# Mutations at the interface of a nanobody with a clostridial Spo0A homolog

Target, a stage 0 sporulation protein A (Spo0A) homolog from Clostridia: MERCKVMVVDDQLWVRTMLLEALSSSGYLTFGVSNGKDALKMVHQEKPDIALIDMTIPGIDGFTLLAHLKKEKPDVAAIFMSGSSDMEYIDRARREGASGFLVKPFDMEELKSVLEELSTTLDLASRGEDRWEKDSGMGPMIS

Starting binder, a 113-residue nanobody: QVQLQESGGGLVQAGGSLRLSCAASGNISSIVAIGWYRQAPGKEREFVAAIIWDGRANYADSVKGRFTISRDNAKNTVYLQMNSLKPEDTAVYYCASMAQKYWGQGTQVTVSS

Here is the predicted structure of the unmutated complex.
């Protein structure tokens, strides 16, 4: 499986840095941007597989940003990060074409599980007929 | 905590159809995919199909064209429509989510010749 490319969109430097380091250490190719304009530029240039989007970035709401990102790369998988657990808000994210939603606060294991599930399901070319081994107790092979 | 509950299994003749359901409950907001897996006696558990939040789906080659996975987000339920069933489809079918951290109890599908 080729390494999955993840873009992190978050205006808070500390949060963005922590996410990039954690995901890079987990085997993802990662890069970050702090605003919607740079997100659009970088999705065009880098063609990420997944975008983690903080819903509170200044200047653009996350739904509007998602619509613009999908114009640049229609198959990008967007996961929103939000402090809101309102089900109508989450349902709207789904209707607007998000691929996932993380309610803050979340820990790194929850984030890694969400990304692993998404990247595994979307990676059609390398999956073939391989079975997943469940008796090892590890990741997706279990793992 | 997430709970998954399968239903819809049973006995069917070869060539027949069944529809399995996987109802999800609990803290389901971060579930991005639900998948179906099956295990026949004496064999390893194998992937059947999965669907993500945005509706994209993936299928094992052995079921493509015969099985269809779908979801009803209002009911937090994923369905597996199984058509043109064969004896080799006989297995316990499980649904799973969150990188296979959560599993249902399984539902038996038996296809007689």
């Amino acid at each position: 499986m080729e390494r999955c490319k993840v873009m992190v969109v978050d205006d808070q430097l500390w949060v963005r840095t922590m996410l990039l380091e954690a995901l890079s250490s987990s085997g993802y190719l990662t890069f970050g941007v702090s605003n919607g304009k740079d997100a659009l530029k970088m999705v065009h240039q880098e063609k990420p597989d997944i975008a983690l989007i903080d819903m509170t970035i200044p200047g653009i709401d996350g739904f509007t940003l998602l619509a613009h990102l999908k114009k640049e790369k229609p198959d990008v998988a967007a996961i929103f990060m939000s402090g809101s657990s309102d089900m109508e808000y989450i349902d709207r994210a789904r209707r607007e074409g998000a691929s996932g939603f993380l309610v803050k606060p979340f820990d790194m294991e929850e984030l890694k599980s969400v990304l692993e599930e998404l990247s595994t399901t979307l990676d059609l070319a390398s999956r073939g007929e391989d079975r997943w081994e469940k008796d090892s107790g590890m990741g997706p092979m279990i793992s | 905590q997430v709970q998954l509950q399968e239903s819809g299994g049973g006995l069917v003749q070869a060539g027949g159809s069944l529809r399995l359901s996987c109802a999800a409950s609990g803290n389901i907001s971060s579930i991005v995919a639900i998948g179906w897996y099956r295990q026949a006696p004496g064999k390893e558990r194998e992937f059947v199909a999965a669907i993500i939040w945005d509706g994209r789906a993936n299928y094992a080659d052995s079921v493509k064209g015969r099985f269809t996975i779908s979801r009803d987000n209002a009911k937090n339920t994923v369905y597996l429509q199984m058509n043109s069933l064969k004896p080799e489809d006989t297995a316990v079918y499980y649904c799973a989510s969150m990188a296979q951290k959560y599993w249902g109890q399984g539902t038996q599908v038996t296809v007689s010749s």

The site spans a target helix running from about E110 to L124 and a neighboring helix, loop and strand from I90 to F101. Numbering is sequential along each chain and follows no antibody scheme. All structures and binding changes described here are computed predictions, with nothing measured at the bench. Mutations are always in the binder.

## The flanks of the site

The first design carries S30P/N58D. At the start, binder S30 hydrogen bonds to target E110, and binder N58 rests against target L124. In the prediction, the variant looks like a far worse binder than the starting design and is set aside. No reliable complex emerges, so the cause is uncertain: proline removes a hydroxyl and constrains the backbone, while aspartate brings charge near a leucine.

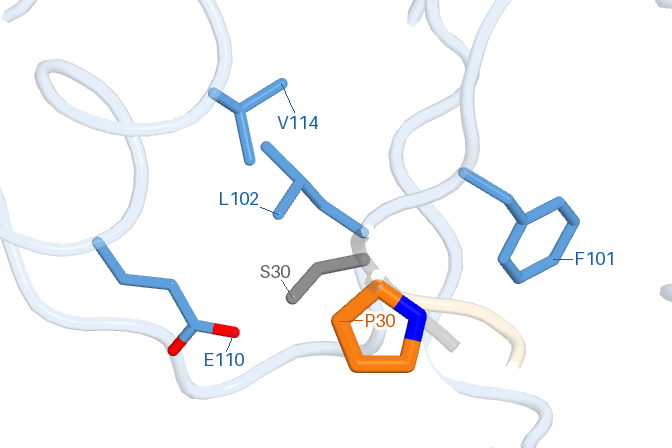
S30P beside target F101, E110 and V114, with the old side chain in gray, the new one in orange and target residues in blue. These views use one predicted model apiece and draw its polar contacts as dashes; the discussion ignores those that don't recur across predictions.

N58V/K101R changes the same neighbor of target L124, along with a CDR3 lysine that has no stable contact. Were the binder to take on both, the expected result would be a large improvement in binding, and this becomes the best design so far. V58 lies against target L124 and A125, and R101 hydrogen bonds to target S113. The binder also shifts, gaining backbone hydrogen bonds from its V32 and A33 to target E117 while giving up contacts with target E110 and L122. Valine plausibly suits the nonpolar patch, but either mutation could drive the gain.

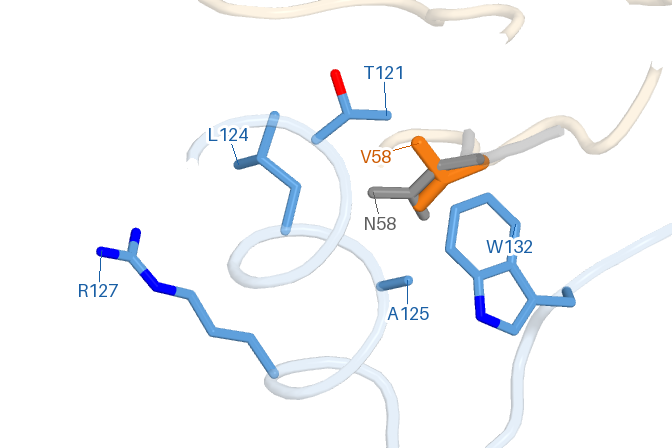
N58V with target T121, L124 and A125.

## CDR1, CDR2 and the target strand

In S29T/W53Y, the original serine only grazes target F101, whereas the tryptophan spreads across target I90, R94 and A98 through F101. The variant is predicted to bind far more loosely than the best design so far and is dropped. T29 remains at the margin. Y53 hydrogen bonds to target R94 and lies against it but loses the other contacts, suggesting that a polar bond cannot replace the broad indole surface.

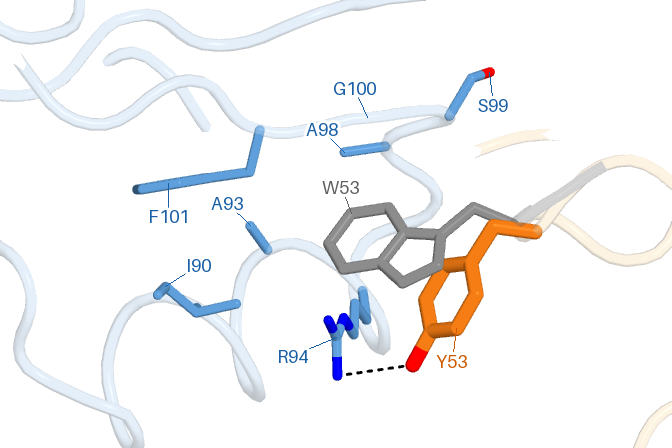
W53Y among target I90, R94, S99 and F101.

V32A/D54F alters a valine that touches target G100, V114, E117 and L118, and an aspartate that hydrogen bonds to target S99. As a result, much predicted affinity is lost, and the pair is not kept. The binder has no dependable placement. Phenylalanine cannot make the aspartate's side-chain hydrogen bond and alanine offers less surface, but this design does not separate the two effects.

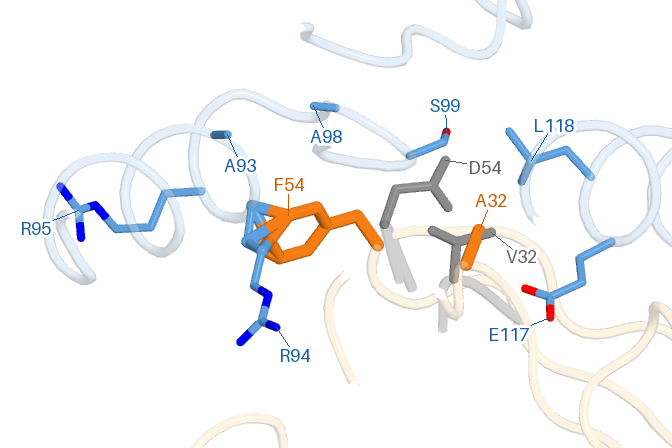
V32A/D54F with target R94, S99, E117 and L118.

## The helix face around target E117

Y59N/A99N replaces a tyrosine with no lasting contact and an alanine that sits against target E116 and E117. Engineered into the best design so far, the mutations roughly preserve modelled binding and are not adopted. N59 still has no steady partner, while N99 keeps the alanine's contacts and adds hydrogen bonds to target S113. These bonds bring no evident benefit, perhaps because they only replace bonds to water.

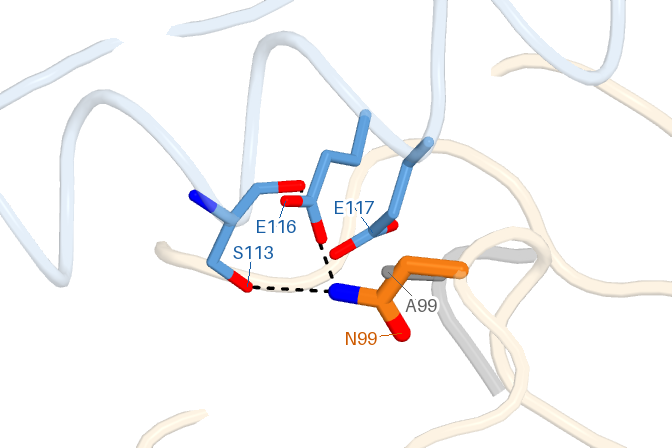
A99N beside target S113, E116 and E117.

V32A/A99S revisits two binder residues that both touch target E117. The computed outcome is tighter binding, making this the best design so far. A32 retains the backbone bond to target E117 and the contact with L118. Binder S99 hydrogen bonds to target S113, and binder N27 gains a bond to target E110. Small side chains may fit this helix face well, although neither mutation can be credited alone. The tolerance of V32A here points to D54F as the likelier cause of the earlier loss.

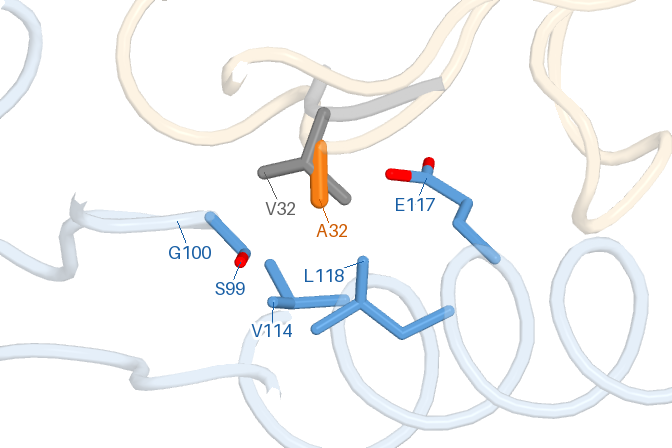
V32A with target V114, E117 and L118.

## CDR2 and the surface around target R94

I51W/W53F changes an isoleucine that brushes target D135 and the tryptophan lying between target I90 and F101. The modelled variant looks like a much worse binder than the best design so far and is discarded. W51 reaches target P140, but F53 touches only target R94. Binder I52 also loses target S99 and L118, and binder N27 loses its bond to target E110. As with tyrosine, a single ring seems too small for position 53, though the bulk of W51 may contribute.

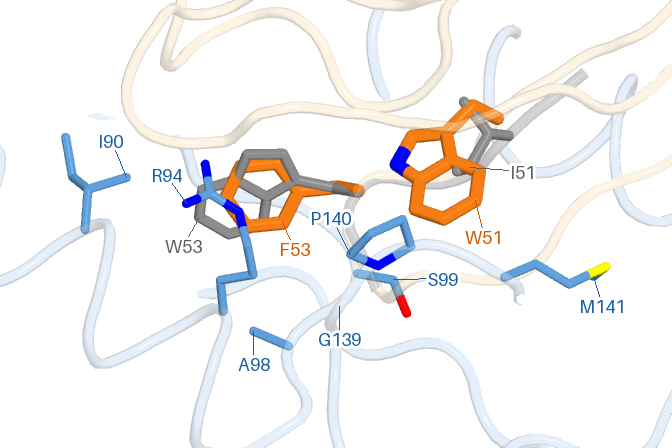
I51W/W53F with target I90, R94, S99 and P140.

A32R/D54Y replaces the alanine beside target E117 and L118 and the aspartate bonded to target S99. Were the binder to adopt them, a large loss of binding would be expected, so neither is retained. No credible arrangement is found. Arginine may crowd the close backbone approach at position 32, and an aromatic residue at 54 again accompanies a loss.

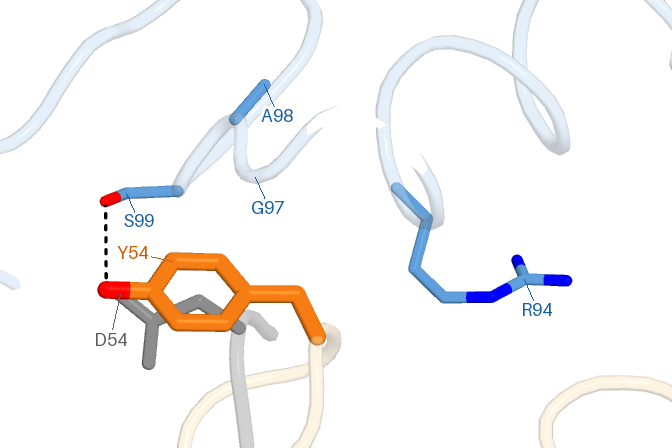
D54Y near target R94, G97, A98 and S99.

## Nonpolar patches at target F101 and L118

S29I/S97T changes two serines that only skim the target, at F101 and E117 respectively. The variant is predicted to bind more tightly and becomes the best design so far. I29 now nestles against target I90 and F101, while T97 stays peripheral and the bond from binder N27 to target E110 disappears. The added hydrophobic contact is the likeliest explanation, although S29I is not tested alone.

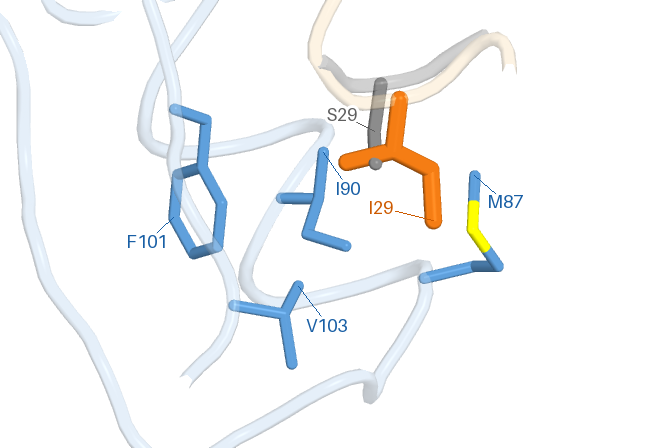
S29I with target M87, I90, F101 and V103.

In S30H/I52L, the original serine is by now hydrogen bonded to target E110 again, and the isoleucine contacts target S99, L118 and T121. With these mutations, computed affinity falls sharply, and the design is abandoned. There is no trustworthy complex to explain why. Histidine may be too large for the serine's place, or leucine's different branching may fit the helix poorly.

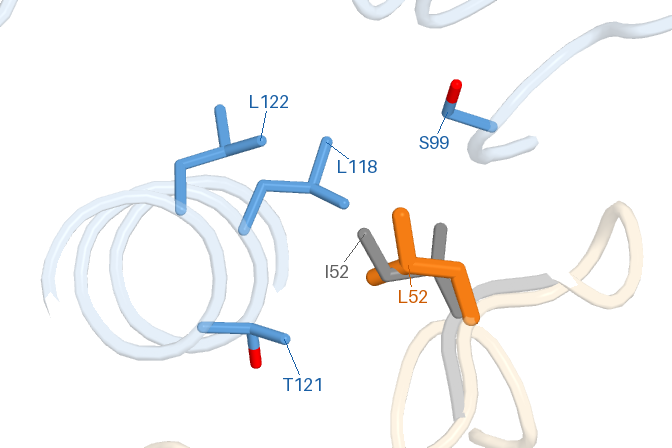
I52L, overlaid on the earlier design's pose, with target S99, L118, T121 and L122.

I29L/T97V exchanges the isoleucine on target I90 and F101 and the threonine at the edge of target E117. Built into the best design so far, the pair leaves predicted binding about the same and is not carried forward. The binder shifts, yet L29 covers the same two target residues and V97 remains marginal. Position 29 appears to accept either aliphatic shape, and the hydroxyl at 97 seems dispensable.

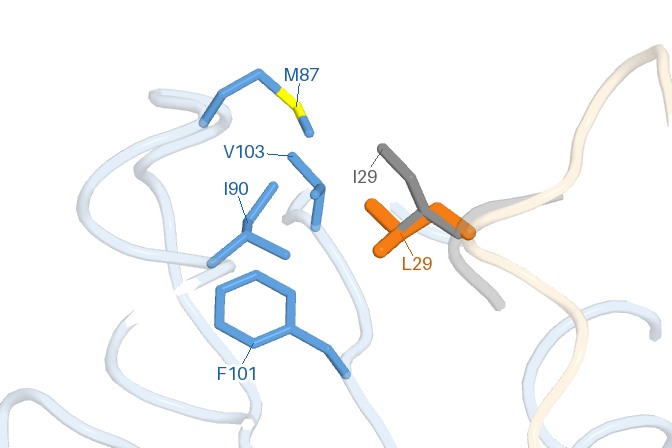
I29L with target M87, I90, F101 and V103.

## The center of the site and its rim

I31R/W53H alters an isoleucine in slight contact with target E117 and the tryptophan that covers target I90, A93, R94 and A98 through F101. The calculation gives far weaker binding, and the design is rejected. Its placement is unresolved. Histidine is smaller and more polar than tryptophan, which fits the earlier losses at position 53, but the arginine could also interfere.

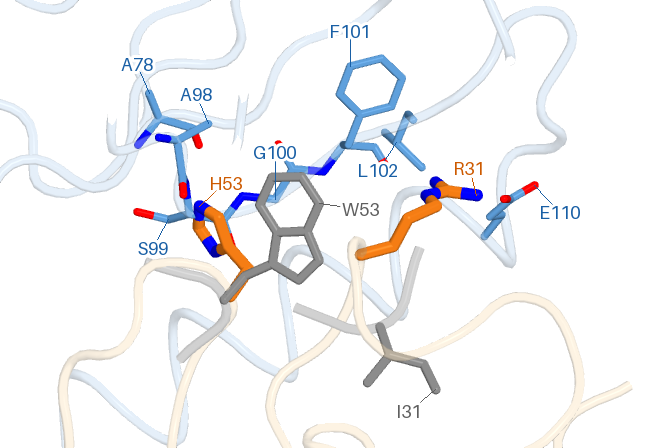
I31R/W53H, overlaid on the earlier design's pose, with target A98, S99, F101 and E110.

I52G/Y59R removes the side chain lying on target S99, L118 and T121 and replaces a tyrosine with no consistent partner. In the model, this looks like a far poorer binder than the best design so far, which stands. No convincing complex forms. Because position 59 tolerated asparagine earlier, lost packing and added flexibility at 52 are the more probable cause, though an effect of the new charge is not excluded.

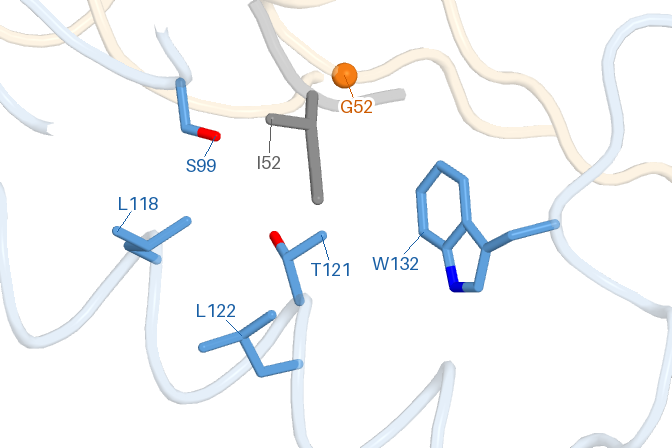
I52G with target S99, L118, T121 and L122.

I29T/S99P changes the isoleucine against target I90 and F101 and the CDR3 serine, which now only lightly meets target S113, E116 and E117. Taking on both would bring a large predicted loss of binding, so they are left out. The new contacts cannot be assigned. Threonine would offer less nonpolar surface, and proline may distort CDR3.

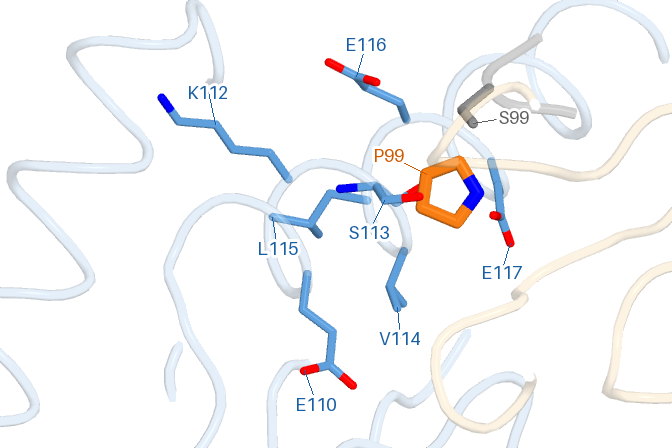
Binder S99P, overlaid on the earlier design's pose, with target S113, E116 and E117.

D54K/R56V replaces two hydrogen-bonding residues, the aspartate paired with target S99 and the arginine paired with the backbone of target D75. As a result, modelled affinity drops steeply, and the pair is not kept. No binding mode is reliably defined. Both bonds are probably disrupted, and the charge reversal at 54 may be unfavorable near target R94.

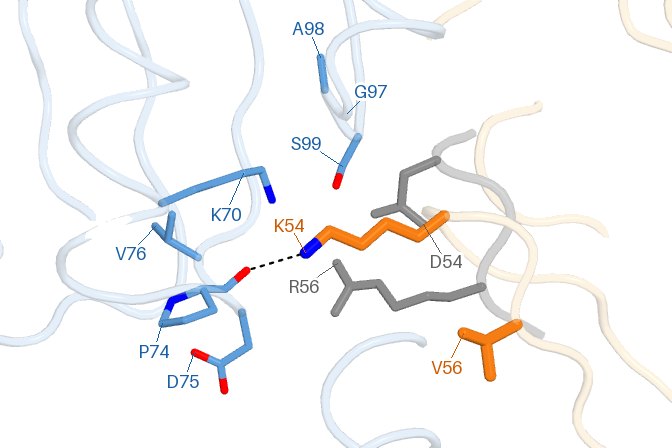
D54K/R56V with target K70, D75 and S99.

## The complete interface

The best design overall carries S29I/V32A/N58V/S97T/A99S/K101R. It is predicted to bind far better than the starting nanobody, with a confidently modelled interface.

Final sequence: QVQLQESGGGLVQAGGSLRLSCAASGNIISIAAIGWYRQAPGKEREFVAAIIWDGRAVYADSVKGRFTISRDNAKNTVYLQMNSLKPEDTAVYYCATMSQRYWGQGTQVTVSS

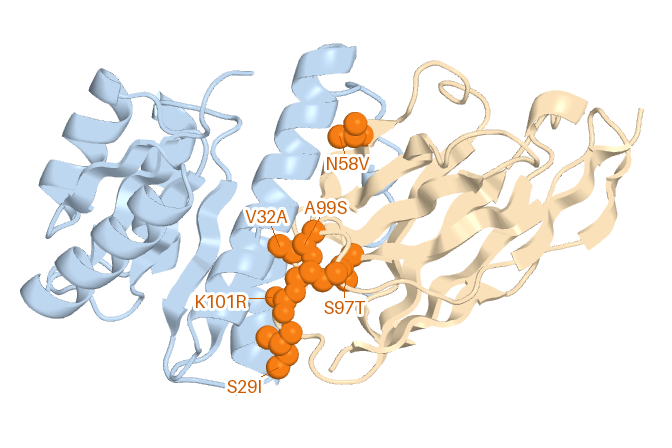
The final complex, with the target in pale blue, the binder in pale orange and side chains that differ from the start as orange spheres.

The predictions favor an intact CDR2 core: tryptophan at 53 across the target surface from I90 to F101, isoleucine at 52 against target L118 and T121, and aspartate at 54 and arginine at 56 bonding to target S99 and D75. Around this core, they favor aliphatic side chains at 29, for target I90 and F101, and at 58, for target L124 and A125. Along the long helix, the preferred design places the backbone of binder A32 and A33 against target E117, binder S30 at target E110, and binder S99 and R101 near target S113.

Because the mutations come in pairs, individual roles remain inferences. With that caution, the predictions argue against smaller rings at 53, aromatic or positive residues at 54, glycine or leucine at 52, arginine at 31 or 32, and proline at 30 or 99.